User: My target is a phage-related integrase from Burkholderiales, possibly just one domain of it.

Target sequence: MALMSTMCNYWIRWGLIKANPFVGMMQNKAEKDVRAIERHQVLRFYVWSLRQDQAYRTMGVAAMFCYLTGFRAAEVRPYHMGGLTDEGVKVIAAKRKKGEAQTVKLRHWSPRLRAVVERAKRDRQTESLFLFPNRKGQMYSKSGWASVWQDAMYAFIGARDPEIAKEQEVKKMREAAQRIANRINRPVKGGMETMLTKHPDYFSLQDIRPAAITTKLTNRDADAYDFAAHSNPSATHRHYDRRKVKTASATE

The starting design, a 68-residue minibinder: RRRRDDDDDDDDASWERRDRRFFRAEDALDDGDYARAARLVRRLRGRGDDDDFRDLYDLWLLPELLAA

Here is the predicted structure of the unmutated complex.
Amino acid sequence: MALMSTMCNYWIRWGLIKANPFVGMMQNKAEKDVRAIERHQVLRFYVWSLRQDQAYRTMGVAAMFCYLTGFRAAEVRPYHMGGLTDEGVKVIAAKRKKGEAQTVKLRHWSPRLRAVVERAKRDRQTESLFLFPNRKGQMYSKSGWASVWQDAMYAFIGARDPEIAKEQEVKKMREAAQRIANRINRPVKGGMETMLTKHPDYFSLQDIRPAAITTKLTNRDADAYDFAAHSNPSATHRHYDRRKVKTASATE
Amino acid sequence: RRRRDDDDDDDDASWERRDRRFFRAEDALDDGDYARAARLVRRLRGRGDDDDFRDLYDLWLLPELLAA
Repeated sequence: MALMSTMCNYWIRWGLIKANPFVGMMQNKAEKDVRAIERHQVLRFYVWSLRQDQAYRTMGVAAMFCYLTGFRAAEVRPYHMGGLTDEGVKVIAAKRKKGEAQTVKLRHWSPRLRAVVERAKRDRQTESLFLFPNRKGQMYSKSGWASVWQDAMYAFIGARDPEIAKEQEVKKMREAAQRIANRINRPVKGGMETMLTKHPDYFSLQDIRPAAITTKLTNRDADAYDFAAHSNPSATHRHYDRRKVKTASATE
Repeated sequence: RRRRDDDDDDDDASWERRDRRFFRAEDALDDGDYARAARLVRRLRGRGDDDDFRDLYDLWLLPELLAA
């Protein structure tokens, strides 16, 4: 902790750390290990999802879309079909300063990005405004999306780890018992501690964007910083912020 | 290997063989063995109806194999 703080202070004085992709991730993971995941882990989950029914398949396709675009997890769940353009995929960046114009993020098509988007389109069972709709064609709620992600991860990991498969069965039984308890007005007692989120193969959708940024930095892509989308308020970044559209290629 | 007669997706044995092949492909990807994963998925790619497995092989696995 002290060493990390010293390094951050040093780099901030030289302006280097402001573009560092680690800034937001390290704080959120202070009590839990930061998941440094790689492309092959996202790809493995995607390949697994190709054999799944729509809900779990949607999670794998959304994960690969998140990797290829580098969009934030919060931008993937509600992704609107109107963001698909001839030039690529667009999203309006979340969270703007008061009074400033919204930033649009554009990712140029690649063969991989196009294939994933076309799969997401084909997987939709009904017409929808959203690229990743639920079975009714509506946007997933945050809790519904999180629940389906957790269930997909249980299935993905449980196929090879019997203790995770057992935990999923116990969790389902506790949830069923909780529904009965709620119906007869009895308080639910005790929580269930889970192994799922601690499993080495587990990752969340939020872990994917840092992996995508890392890949672009490792490949020395010239657009890596635009891909990451600036959040720094320095005078240099005000100069960049006059650009209303942030453009980058998809990751490989 | 032997010529397969598993053109019919409704055949239970065909579905089981496809599932086992995918399970092994996932293991190959976990090991970072794109060549083994490519060989396993290639036969699924040949089933005429599923562009997703064609795309997986053509866009993800084959380029990694050729780059090695």

What is the site like?

Model: It is mostly helical and rich in arginine. The target's Arg39, Arg44, Arg51, Arg57, Arg112, Arg119 and Arg122 surround nonpolar residues such as Leu43, Val47 and Leu50. The binder meets this surface mainly with its first and third helices. All structures and binding effects here come from computation, not measurement.

User: Phe53, in the binder's third helix, rests against the target's Leu50. What is the expected outcome of F53N?

Model: Binding is likely impaired relative to the starting design, which is our template, meaning the best design so far. The variant has no reliable pose, so its contacts are unknown. A small polar asparagine is presumably a poor cover for leucine.

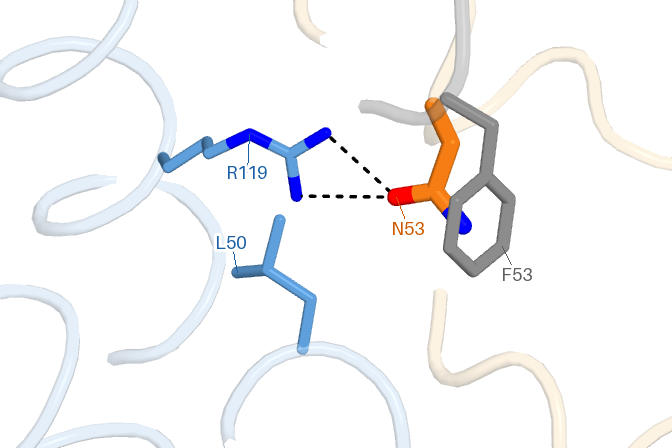
F53N near the target's Leu50 and Arg119, with the old side chain gray, the new one orange and target residues blue. In every panel, a dashed line is a polar contact in that particular model; the text counts only contacts that most of the models share.

User: Is F53M, replacing that same ring on Leu50, a stronger or weaker binder than the template?

Model: Neither; it is predicted to be about on par. Met53 only grazes the target's Arg51. The binder shifts, bringing its Trp15 onto Arg51 and its Phe22 and Phe23 onto Leu43, while Phe23 leaves Arg160. Taken with asparagine, this suggests that nonpolar bulk matters more here than the ring itself.

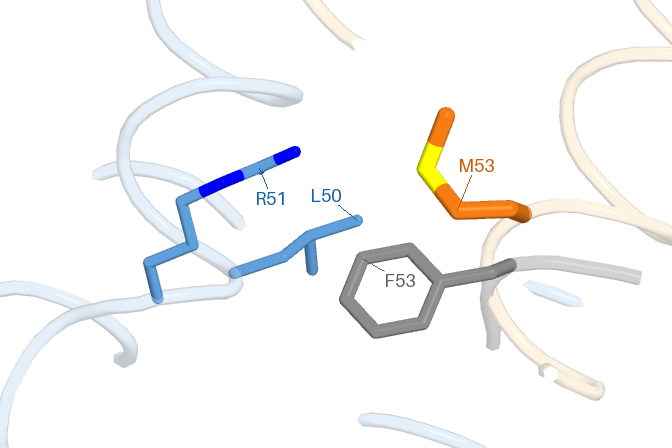
F53M with the target's Leu50 and Arg51.

User: Asp52, also in the third helix, forms salt bridges with the target's Arg57, Arg119 and Arg122. Is D52E an improvement?

Model: No, predicted binding is neither better nor worse. Glu52 keeps only the Arg57 bridge, and the pose shifts much as with F53M. The retained charge and rearranged first-helix contacts may offset the lost bridges.

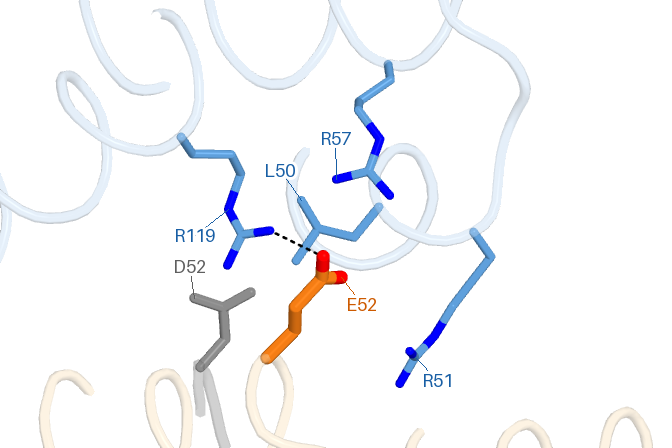
D52E with the target's Leu50, Arg51, Arg57 and Arg119, the old binder overlaid on the new pose.

User: Gly32 lies in a binder loop and has no stable contact with the target. Should G32K be avoided?

Model: No, it boosts predicted binding, and it joins the template. Lys32 makes no lasting contact in this model either. The binder moves, with Trp15 reaching the target's Arg51 and Phe23 leaving Arg160 for Arg44. A similar shift brings no gain with D52E, so the contacts don't explain this result.

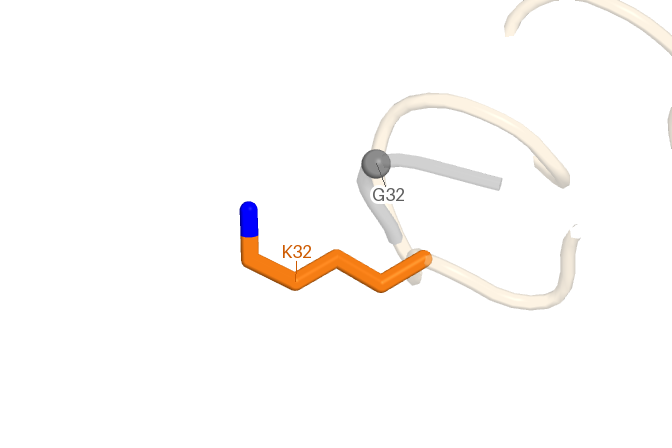
G32K, the old binder overlaid on the new pose, with no target residue close enough to draw.

User: Asp51, in the loop before the third helix, just brushes the target's Arg119. Would D51E be a step backward?

Model: No, in the predictions it is more like standing still. Glu51 finds no regular partner, though the binder's Glu26 gains a salt bridge with the target's Arg44. Exchanging acids at the interface's edge probably changes little.

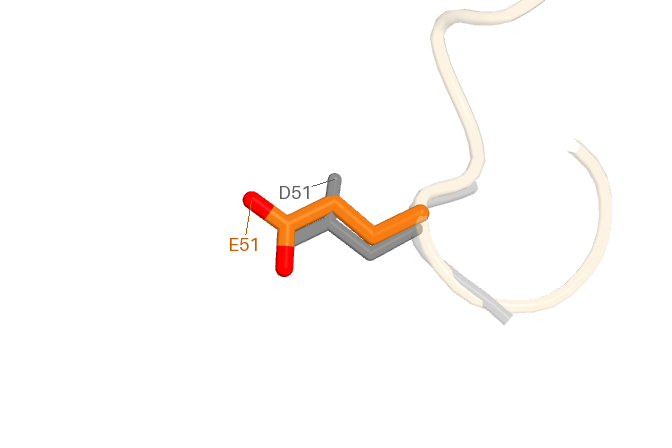
D51E, with no target residue near enough to show.

User: Phe23, in the first helix, now lies against the target's Arg44 and Val47. If I order F23W, should I expect better or worse binding?

Model: Neither; the prediction is about the same. Trp23 keeps those contacts and reaches Leu43, but the binder's Asp19 and Asp27 lose their salt bridges to Arg51 and Arg44, respectively. The extra packing and lost charge pairs may cancel.

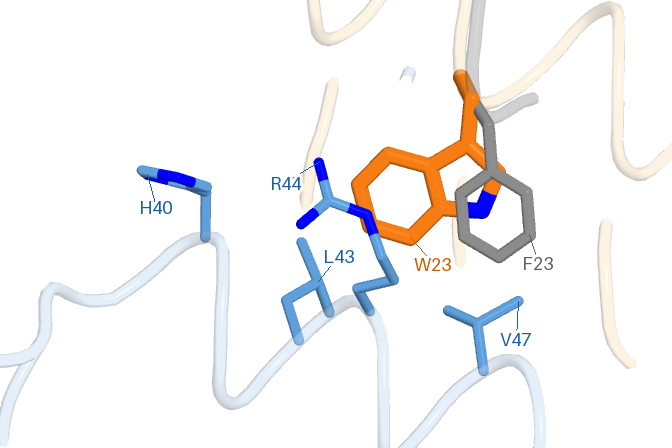
F23W with the target's His40, Leu43, Arg44 and Val47.

User: What is the expected outcome of F23E, replacing the same ring on Arg44 and Val47?

Model: Binding is likely much improved, and this candidate becomes the template. Glu23 has no persistent contact itself, but the binder repositions. Its Phe22 moves from the target's Leu43 to Arg51, which Trp15 leaves, and its Glu26 takes over the Arg44 salt bridge from Asp27. Removing the ring may let the helix settle better, and added negative charge plausibly suits this basic surface.

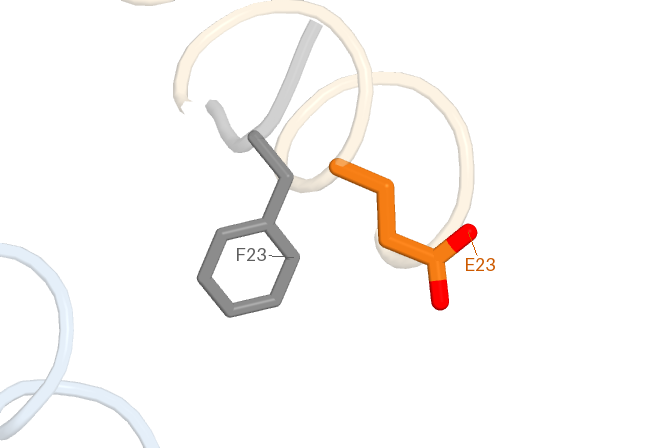
F23E, the old binder overlaid on the new pose, with no target residue within drawing range.

User: That Glu26, in the first helix, both leans on the target's Arg44 and pairs with its charge. Is E26I stronger or weaker?

Model: Far weaker, by prediction. Ile26 contacts the target's Leu43 instead, and the pose shifts: the binder's Phe22 leaves Arg51, and its Leu29 loses its hold on His40. Asp27 picks up Arg44, apparently without compensating. The acid at position 26 probably helps align the helix.

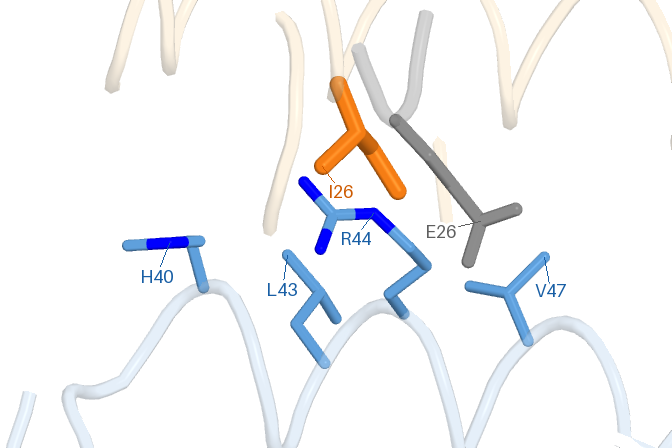
E26I with the target's His40, Leu43, Arg44 and Val47, the old binder overlaid on the new pose.

User: Phe22, in the same helix, covers the target's Val47 and Arg51. Does F22I improve binding?

Model: No, it is a predicted regression. Ile22 keeps Arg51 but misses Val47. The binder's Glu26 switches its salt bridge from Arg44 to Arg51, and its Leu29 and Tyr34 stop packing against His40. The shorter, branched side chain probably cannot span what the flat ring does.

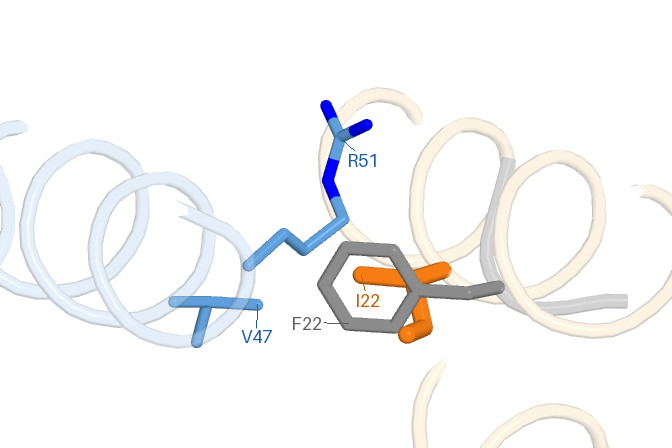
F22I with the target's Val47 and Arg51.

User: The template's Glu23 still has no fixed partner on the target. Should E23D be avoided?

Model: No, it raises predicted binding and is carried forward alongside G32K. Asp23 forms a salt bridge with the target's Arg51. The binder's Glu26 also gains a bridge to Arg51, and its Asp50 one to Arg122. The shorter acid seems to place its charge where Arg51 can reach it.

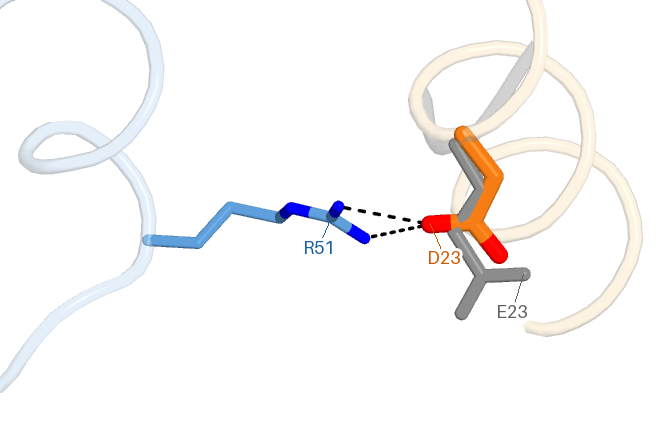
E23D with the target's Arg51.

User: Leu59, in the third helix, sits against the target's Pro111 and Arg112, with a backbone hydrogen bond to Arg112. Would L59N be a step backward?

Model: Yes, modelled binding worsens. Asn59 keeps the same partners and the hydrogen bond, so no lost contact explains it. Leucine may simply bury the proline ring and arginine's carbon chain better than a polar amide can.

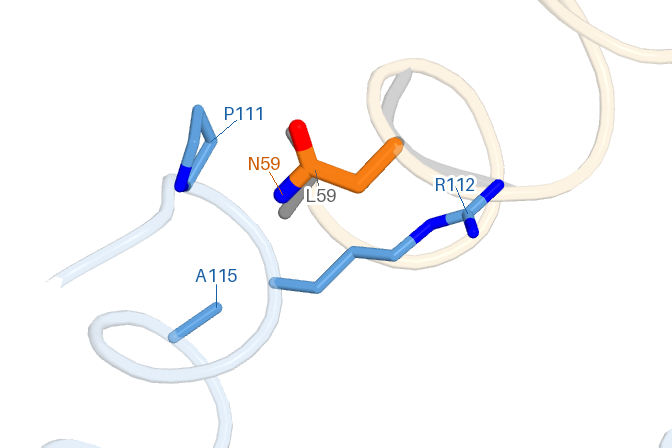
L59N with the target's Pro111, Arg112 and Ala115.

User: The binder's Arg47, in a loop, makes no consistent target contact. Is R47L better or worse, if I'm considering an order?

Model: Its computed binding is about the same, so the template stays. Leu47 also remains clear of the target. The binder's Asp50 loses its bridge to Arg122 and its Trp60 loses contact with Arg39, at no evident cost. Removing a positive charge away from the interface seems to offer little.

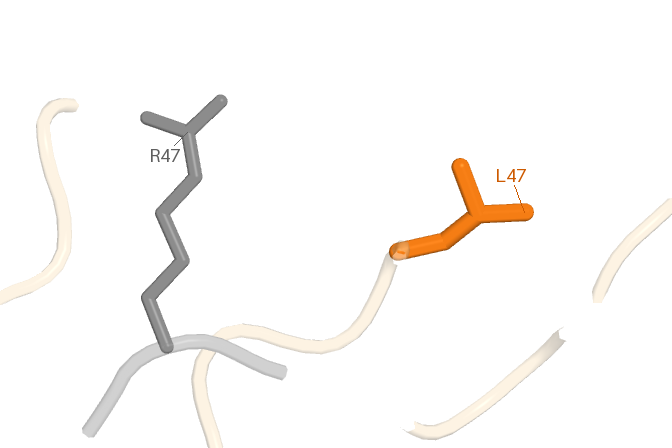
R47L, the old binder overlaid on the new pose, with no target residue close enough to appear.

User: Asp19, in the first helix, forms a salt bridge with the target's Arg51. What outcome is expected for D19R?

Model: Binding is likely severely impaired. Arg19 lies against the target's Trp48, but gives up the bridge and brings positive charge close to Arg160. The binder's Asp50 also loses its bridge to Arg122. Trading attraction for repulsion is the probable cause.

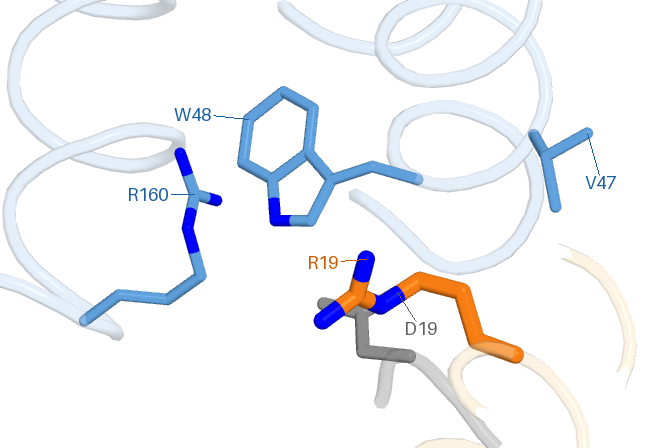
D19R with the target's Val47, Trp48 and Arg160, the old binder overlaid on the new pose.

User: In this template, Asp52 presses on the target's Leu50 and Arg119 and bridges to Arg57 and Arg119. Is D52G stronger or weaker?

Model: Weaker, in the predictions. Gly52 only skims Leu50 and Arg119 and makes no salt bridges. The binder also loses its Asp50 bridge to Arg122 and its Trp60 contact with Leu68. Since glutamate is tolerated in the starting design, the missing charge is a likely cause, though glycine may also loosen the helix.

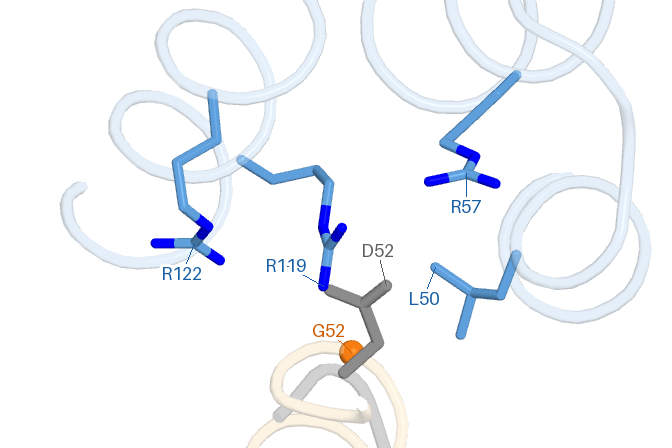
D52G with the target's Leu50, Arg57, Arg119 and Arg122.

User: Leu29, in the first helix, touches the target's Val47 and makes a backbone hydrogen bond to His40. Is L29H an improvement?

Model: No, it is predicted to be a large regression. No trustworthy pose emerges, so the reason is uncertain. A rigid, polar ring may fit poorly where leucine meets valine.

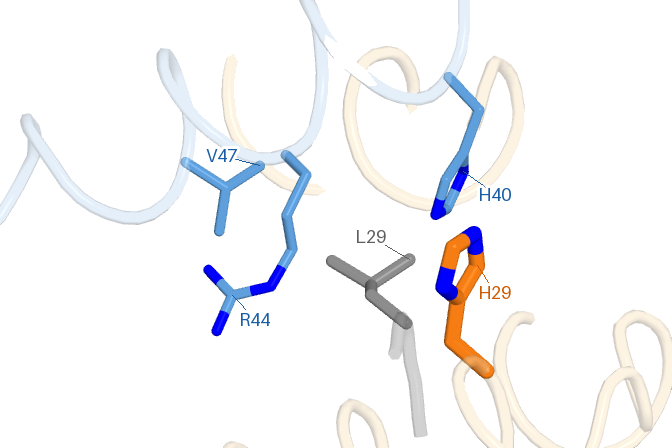
L29H with the target's His40, Arg44 and Val47, the variant overlaid on the earlier design's pose.

User: Back at Leu59, against the target's Pro111 and Arg112, should L59E be avoided?

Model: Yes, predicted binding drops. Glu59 keeps Pro111 and the backbone hydrogen bond, but neither packs against Arg112 nor forms a salt bridge with it. The binder's Asp52 gains a backbone hydrogen bond to Arg119 and leaves Leu50. Together with asparagine, this points to a preference for a nonpolar side chain, even beside an arginine.

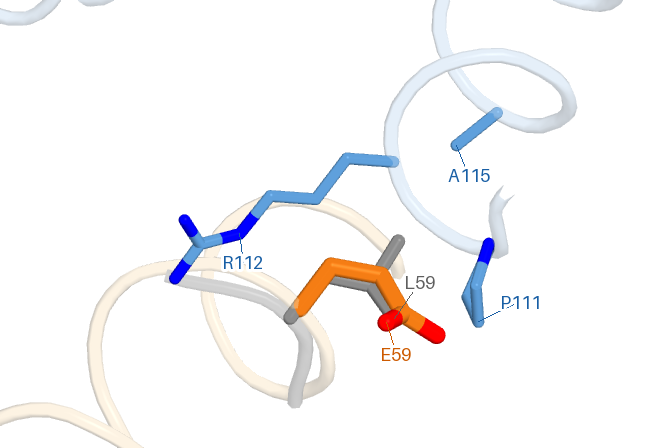
L59E with the target's Pro111, Arg112 and Ala115.

User: Which design comes out best overall?

Model: The one carrying G32K and F23D, the latter reached through F23E. It is predicted to bind far better than the start, with a confidently modelled interface. In that model, its Lys32 does reach the target, forming a salt bridge with Glu38 and resting against His40.

Its sequence: RRRRDDDDDDDDASWERRDRRFDRAEDALDDKDYARAARLVRRLRGRGDDDDFRDLYDLWLLPELLAA

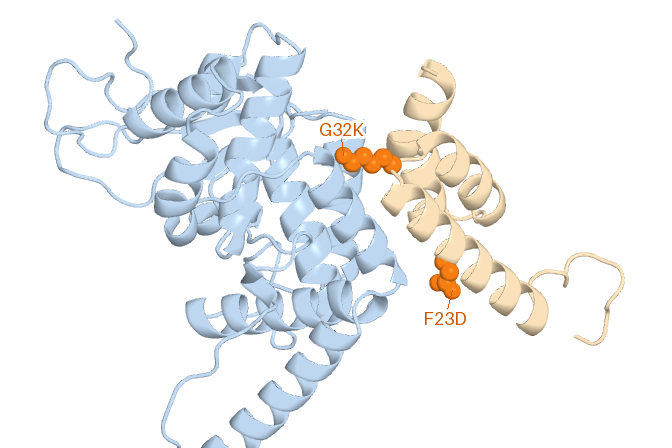
The final complex, target pale blue and binder pale orange, with side chains that differ from the start as orange spheres.

User: What does this target want from a binder?

Model: The predictions favor well-placed acids around a nonpolar center. The binder's Asp19, Asp23 and Glu26 gather around the target's Arg51, with Glu26 also holding Arg44, while an acid at position 52 serves Arg57 and, as aspartate, Arg119. Lysine is preferred to glycine at loop position 32.

For packing, they favor the binder's Phe22 and Leu29 over the target's Val47, a bulky nonpolar residue at 53, and Leu59 against Pro111 and Arg112. The binder's Leu56 and Trp60 add packing, and its Asp30, Asp50 and Glu64 add salt bridges, though no edit tests these.

They disfavor reversing the charge at 19, removing the acid at 26 or 52, replacing the ring at 22 with isoleucine, keeping an aromatic at 23, and putting polar side chains at 29, 53 or 59.